# Mutating a nanobody against a VapC family toxin

The target was a bacterial VapC family toxin from a type II toxin-antitoxin system.

Target sequence: MSSRLLLDTHVALWWFSANPRLNAESLEEIAQSECWLSAASVWEVAIKFKLGKLPITPTAFLVAANVGGFRLLNITPSHTIATADLPVFHSDPFDRLLLAQAKLEKLTLITADNTLLAYGKNVRCL

Starting nanobody, numbered sequentially along the chain: EVQLVESGGGVVQPGGSLRLSCVASRININAYGMAWYRQTPGNQRDWLATILGRGISTYADSVKGRFTVSRDNAKNTVYLQMNSLRPEDTALYYCRDIEDRYWGQGTLVTVSS

This is the structural model for those sequences.
Amino acid sequence: MSSRLLLDTHVALWWFSANPRLNAESLEEIAQSECWLSAASVWEVAIKFKLGKLPITPTAFLVAANVGGFRLLNITPSHTIATADLPVFHSDPFDRLLLAQAKLEKLTLITADNTLLAYGKNVRCL
Amino acid sequence: EVQLVESGGGVVQPGGSLRLSCVASRININAYGMAWYRQTPGNQRDWLATILGRGISTYADSVKGRFTVSRDNAKNTVYLQMNSLRPEDTALYYCRDIEDRYWGQGTLVTVSS
Repeated sequence: MSSRLLLDTHVALWWFSANPRLNAESLEEIAQSECWLSAASVWEVAIKFKLGKLPITPTAFLVAANVGGFRLLNITPSHTIATADLPVFHSDPFDRLLLAQAKLEKLTLITADNTLLAYGKNVRCL
Repeated sequence: EVQLVESGGGVVQPGGSLRLSCVASRININAYGMAWYRQTPGNQRDWLATILGRGISTYADSVKGRFTVSRDNAKNTVYLQMNSLRPEDTALYYCRDIEDRYWGQGTLVTVSS
């Protein structure tokens, strides 16, 4: 096994839609890695779907993850508590939760947002 | 420039069927998730169905079981098969990519006796 990855919501959507923002190297790495998707991402999709910002239901997003062989990561109180220890570089609650989960679960967070790199070496930007 | 062109709309009786097409130019639809919407005058566009680049489809409850989204990558086309049509399905139907970058002009569907 090469890597244990936590994909943020947008990177997961890019994978499920075969978006060309994922270059050949990124596609191969994700395909060969142990990939995780957080319940926080499912929740973010639910919000964006309800607001009309994303035309995919949270159920279909979860089905796509399951078909793609992704492991599902529940949100625990330890994860939510750990968000309080994050430096105030970023205010988006979904990103902060993913950062905390990646740290506690020893996953590499794969994100499209390069501002998250400030949180440490367990964050990689595409 | 990228264009999405919807077609296949028309007048049909209740219980009838229509197949809508959305032909894309200058993008490969297999590299995008694509969605269908409809709009009646004075209302927001309602989401109906989405097909992802990897083939997963999802539907609004109002059309589930009656509408089917599909794609033909060789023709760079997304379809919406609409069965068991009802008068409330009367609307202007649009396709778009799921990242909301490209919209079509729409095709009118009228369901009446």

Every structure and effect on binding described here came from computation, not from an experiment.

## The CDR loops and the target's L13–S17 stretch

The first variant carried G33L/G53M/I98Y/E99M, spanning all three binder CDRs. The starting design had no reliable placement on the target, so the old residues had no assignable contacts. Versus the start, this variant was probably the weaker binder. It could not be placed either, leaving no structural explanation.

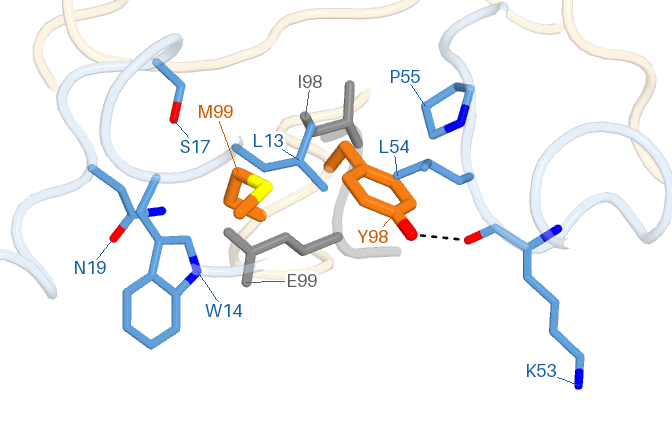
I98Y/E99M near target L13, W14, L54 and P55, with old side chains in gray, new ones in orange and target residues in blue. In every panel, a dashed line is a polar contact in that particular model; the text counts only contacts that most of the models share.

R96I replaced a charged CDR3 residue of the starting design, again with no known partner. The complex was predicted to weaken. The binding mode remained uncertain, so contacts could not say why, and R96 stayed.

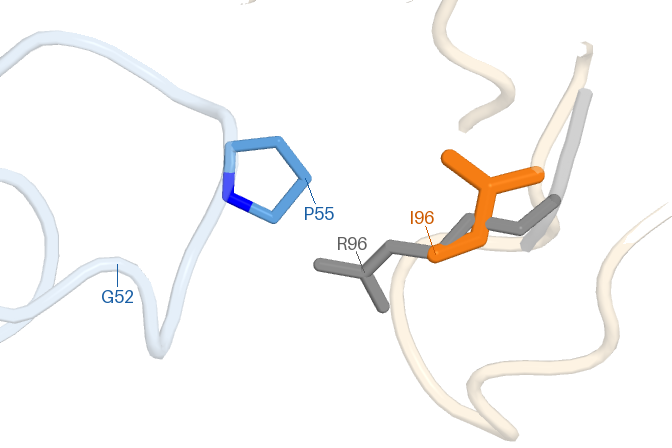
R96I beside target G52 and P55.

G33N gave a polar side chain to a CDR1 glycine that likewise had no established contacts. Predicted binding was far better than that of the start, and this became the working design. The nanobody now had a credible pose, with N33 hydrogen-bonding to the backbone of target L13. The amide probably supplied an anchor that glycine could not, and may also have made the loop less floppy.

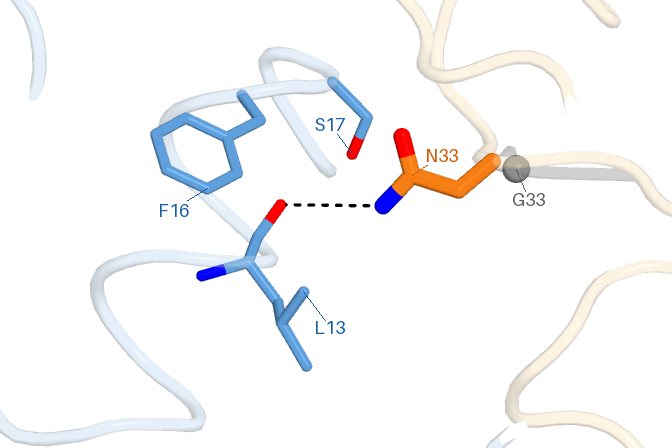
G33N with target L13, F16 and S17.

R54N changed a CDR2 arginine that lay against target F16. The modelled affinity rose, and the mutation was kept. N54 made a backbone-to-backbone hydrogen bond with F16, although binder W47 lost its contact with target T57. Since that bond used no side-chain atoms, the benefit may have come from removing a long, charged residue from a hydrophobic surface.

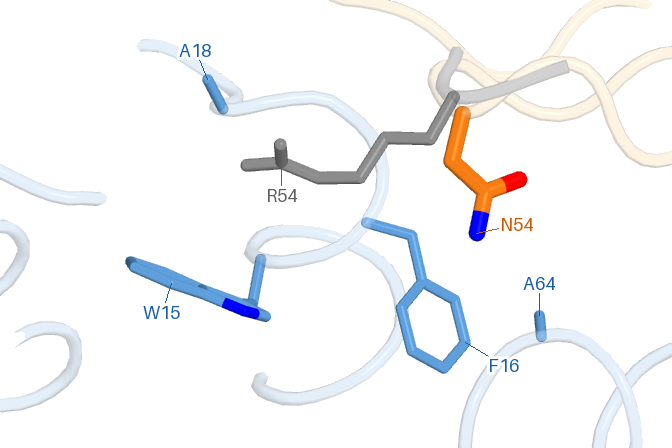
R54N among target W15, F16, A18 and A64.

N54L then swapped that hydrogen-bonded asparagine for leucine. The prediction was roughly affinity-neutral, so N54 remained. The leucine gave up the hydrogen bond and rested on target F16 and A64. Elsewhere, binder I98 moved from target L54 to target I56, and binder A35 left target P55. Nonpolar packing apparently made up for what was lost.

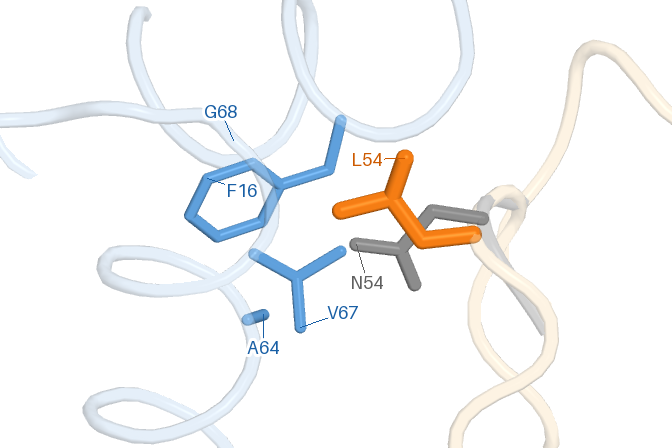
N54L facing target F16, A64, V67 and G68.

## CDR1 and the target's S17–P20 segment

N30G removed a CDR1 side chain at a position that only grazed target S17. Versus the working design, this variant was probably an equally good binder, and it was not adopted. Glycine grazed S17 too, suggesting that the asparagine contributed little.

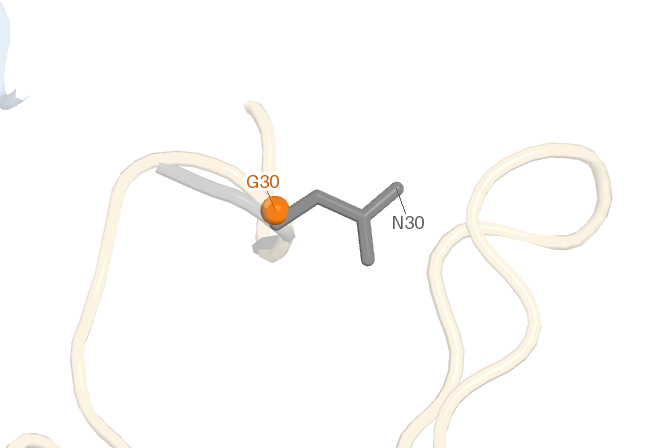
N30G, with no target residue near enough to be drawn.

Next door, A31N replaced an alanine whose backbone hydrogen-bonded to target S17. Owing to this mutation, the complex was predicted to strengthen, and it joined the working design. N31 kept that bond, added one from its side chain to the S17 backbone, and leaned on target A18. The longer, polar residue probably helped by reaching a backbone group that a methyl cannot hydrogen-bond to.

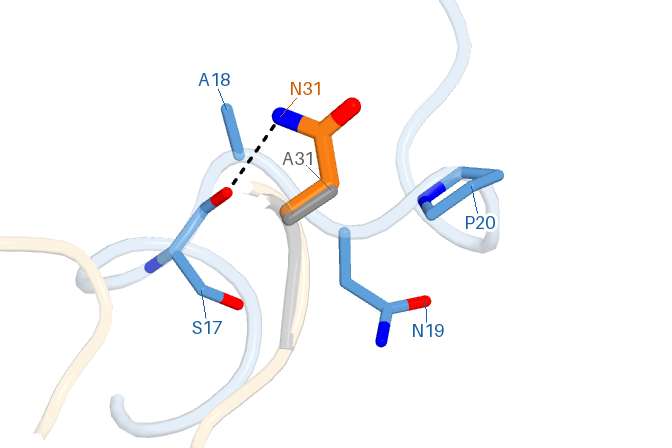
A31N alongside target S17, A18, N19 and P20.

## The CDRs across the target's helices and P55 loop

Y32V/T58L/I98S/E99A changed residues in all three loops. Binder Y32 had contacted target P20, T58 target A60, and I98 target L54 and P55, while E99 hydrogen-bonded to target H10 and W14. Computed binding was worse than that of the working design. The nanobody took a different pose: V32 had no consistent partner, L58 met target A64, S98 met target A18 and L27, and A99 brushed target A24 and L27. Shrinking several contact residues may have undermined the earlier arrangement, but no single mutation could be blamed.

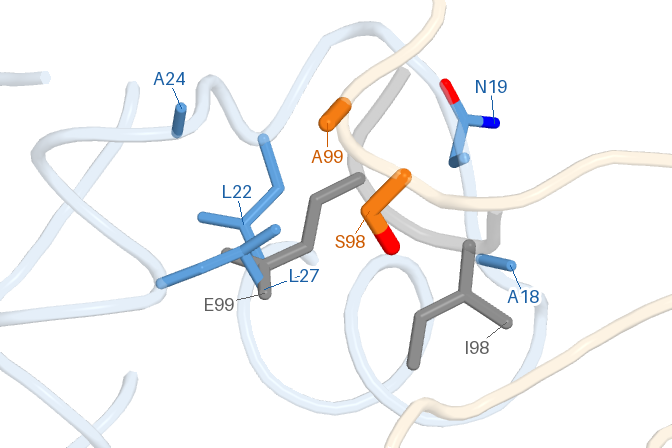
I98S/E99A near target A18, A24 and L27, with the old binder superimposed on the new pose.

T50D/L52F/G53R/I98L fell mostly in CDR2. Binder T50 had hydrogen-bonded to the backbone of target P55, L52 sat against target I56, G53 skimmed target F16 and S17, and I98 touched target L54 and P55. The expected affinity fell sharply, and no dependable pose remained. Charge or extra bulk in a closely fitted region could have been responsible, though the effects were not separable.

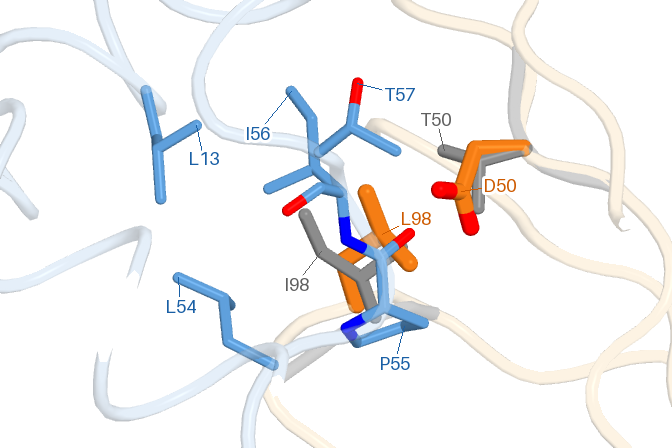
T50D/I98L overlaid on the earlier pose, near target L54, P55, I56 and T57.

E99L replaced the CDR3 glutamate that hydrogen-bonded to target H10 and W14. It was modelled as about affinity-neutral and was not carried forward. Leucine nestled against target H10, L13 and W14. Histidine and tryptophan offer both polar nitrogens and flat ring surfaces, which may explain why either chemistry served.

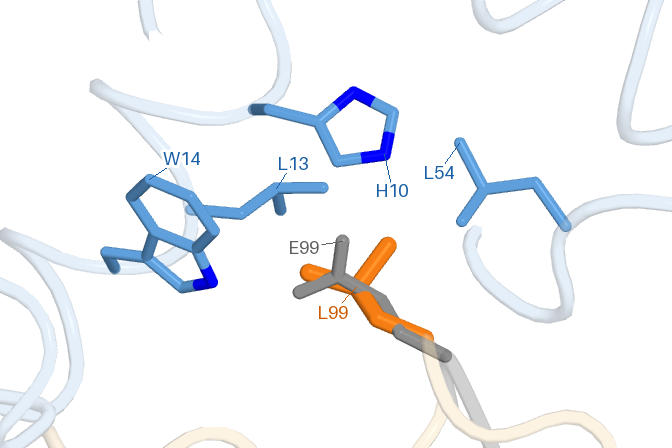
E99L with target H10, L13, W14 and L54.

I98R put a charge where the binder's isoleucine had lain against target L54 and P55. Versus the working design, this variant was probably a much weaker binder. It could no longer be placed with confidence. As a lone mutation, it suggested that this nonpolar patch could not accommodate arginine's length or repay the cost of stripping water from its charge.

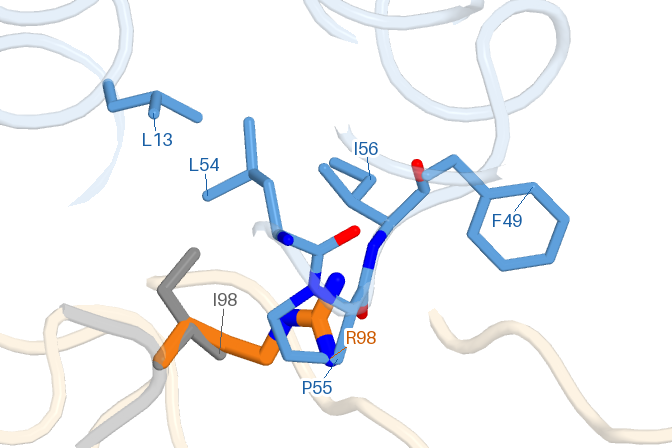
I98R overlaid on the earlier pose, among target L13, F49, L54, P55 and I56.

N33H exchanged the CDR1 asparagine that hydrogen-bonded to the target L13 backbone. The modelled complex stayed about as strong as before, and N33 was retained. Histidine preserved the bond and added packing against target L13, F16 and S17, while binder I98 shifted from target L54 to target I56. The shared hydrogen bond seemed to matter more than the additional surface.

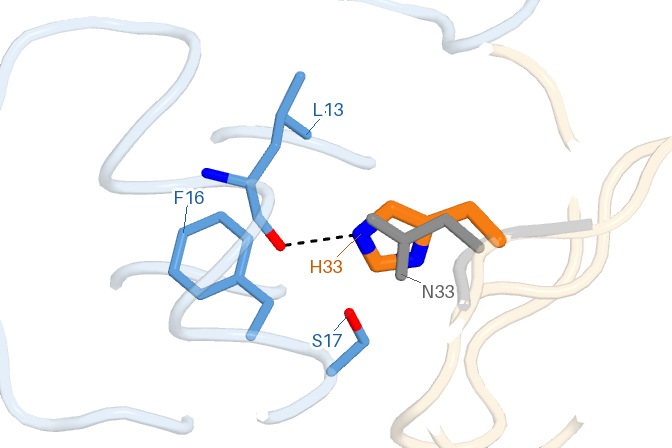
N33H next to target L13, F16 and S17.

Y32R/N33P/L52F/G53E altered CDR1 and CDR2 together. Binder Y32 had rested on target P20, N33 bonded to the target L13 backbone, L52 touched target I56, and G53 lay lightly against target F16 and S17. Predicted binding was far worse than that of the working design, with no trustworthy pose. Proline cannot donate a hydrogen bond as asparagine does, but the new charges or the larger phenylalanine could also have contributed.

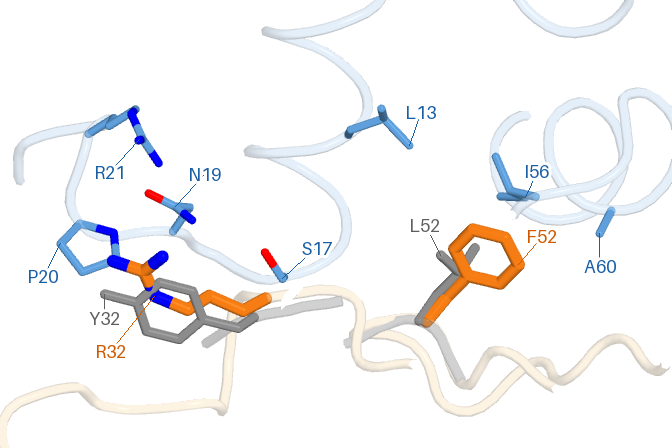
Y32R/L52F overlaid on the earlier pose, near target P20, R21, I56 and A60.

N33S/N54F/I56F/E99W shortened one side chain and introduced three aromatics. Binder N33 and N54 had hydrogen-bonded to the backbones of target L13 and F16, respectively. Binder I56 had covered target V63 and A64, and E99 had bonded to target H10 and W14. The computed affinity dropped steeply, and the binding mode became uncertain. The rings may have crowded the interface, or serine may have been too short to reach L13.

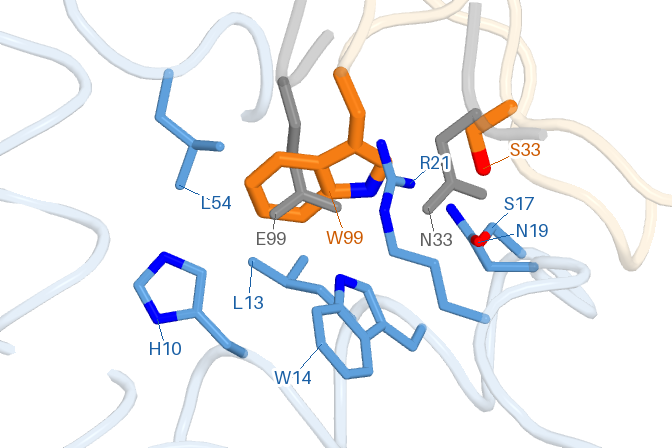
N33S/E99W near target H10, L13, W14 and S17.

T50L replaced only the CDR2 threonine that hydrogen-bonded to the target P55 backbone. It was predicted to be strongly affinity-reducing. Leucine reached target I56, but the hydrogen bond disappeared, as did the contact between binder A35 and target P55. The likely lesson was that a small hydroxyl satisfied a backbone group that a bulkier hydrocarbon left without a partner.

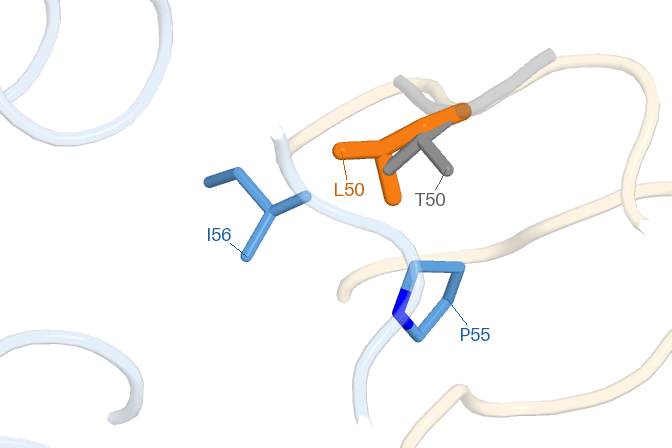
T50L beside target P55 and I56.

N54L/I98V/E99L/R101G combined changes in CDR2 and CDR3. Binder N54 had shared a backbone hydrogen bond with target F16, I98 touched target L54 and P55, E99 bonded to target H10 and W14, and R101 had no lasting target contact. Versus the working design, this variant was probably the stronger binder, and all four mutations were kept.

Binder L54 now lay against target F16 and V67, V98 against target P55 and I56, and L99 against target H10, L13 and W14. Binder L52 also gained target A60, while G101 still had no regular partner. N54L and E99L had each been about neutral alone, so the gain may have come from I98V, R101G or the way the mutations fitted together.

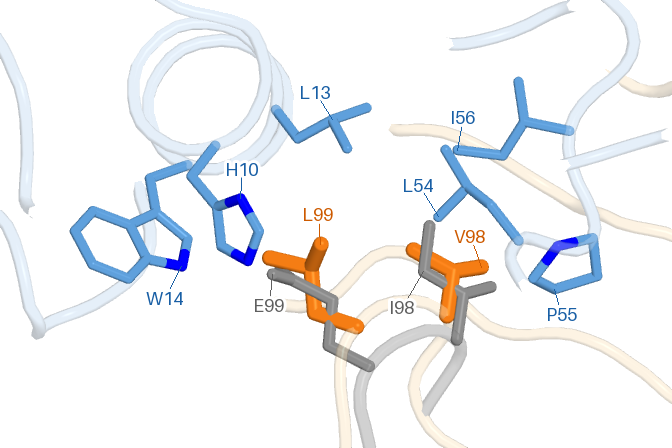
I98V/E99L with target H10, L13, W14, P55 and I56.

## The whole interface

The best design carried A31N/G33N/R54L/I98V/E99L/R101G relative to the start. It had a confidently modelled interface and was predicted to bind far better than the starting nanobody.

Final sequence: EVQLVESGGGVVQPGGSLRLSCVASRININNYNMAWYRQTPGNQRDWLATILGLGISTYADSVKGRFTVSRDNAKNTVYLQMNSLRPEDTALYYCRDVLDGYWGQGTLVTVSS

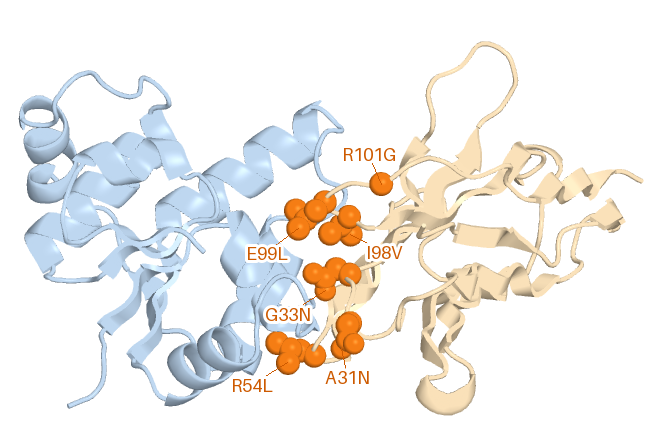
The final complex, with the target in pale blue, the binder in pale orange and side chains that differ from the start as orange spheres.

The predictions favored polar side chains that hydrogen-bond to the target's backbone. On the binder, that meant asparagine or histidine at 33 for target L13, asparagine at 31 for target S17, and threonine at 50 for target P55. Single mutations supported each, with the largest effects at 33 and 50.

Around those anchors, they favored moderately sized hydrophobic residues: valine or isoleucine at binder 98 by target P55, leucine at 52 against target I56 and A60, and isoleucine at binder 56 against target V63 and A64, though the latter two were never changed alone. Binder 54 accepted asparagine or leucine, and 99 glutamate or leucine. Binder Y32 covered target P20 and T58 met target A60, while binder A35 and the framework's Y37 and W47 gathered around target P55.

The clearest things to avoid, by these predictions, were glycine at binder position 33, leucine at 50, and arginine at 98 or, less severely, 54. Combinations that put aromatics or new charges into CDR2 also fared badly. Overall, the models favored adding nonpolar packing while keeping the hydrogen bonds from binder positions 31, 33 and 50 intact.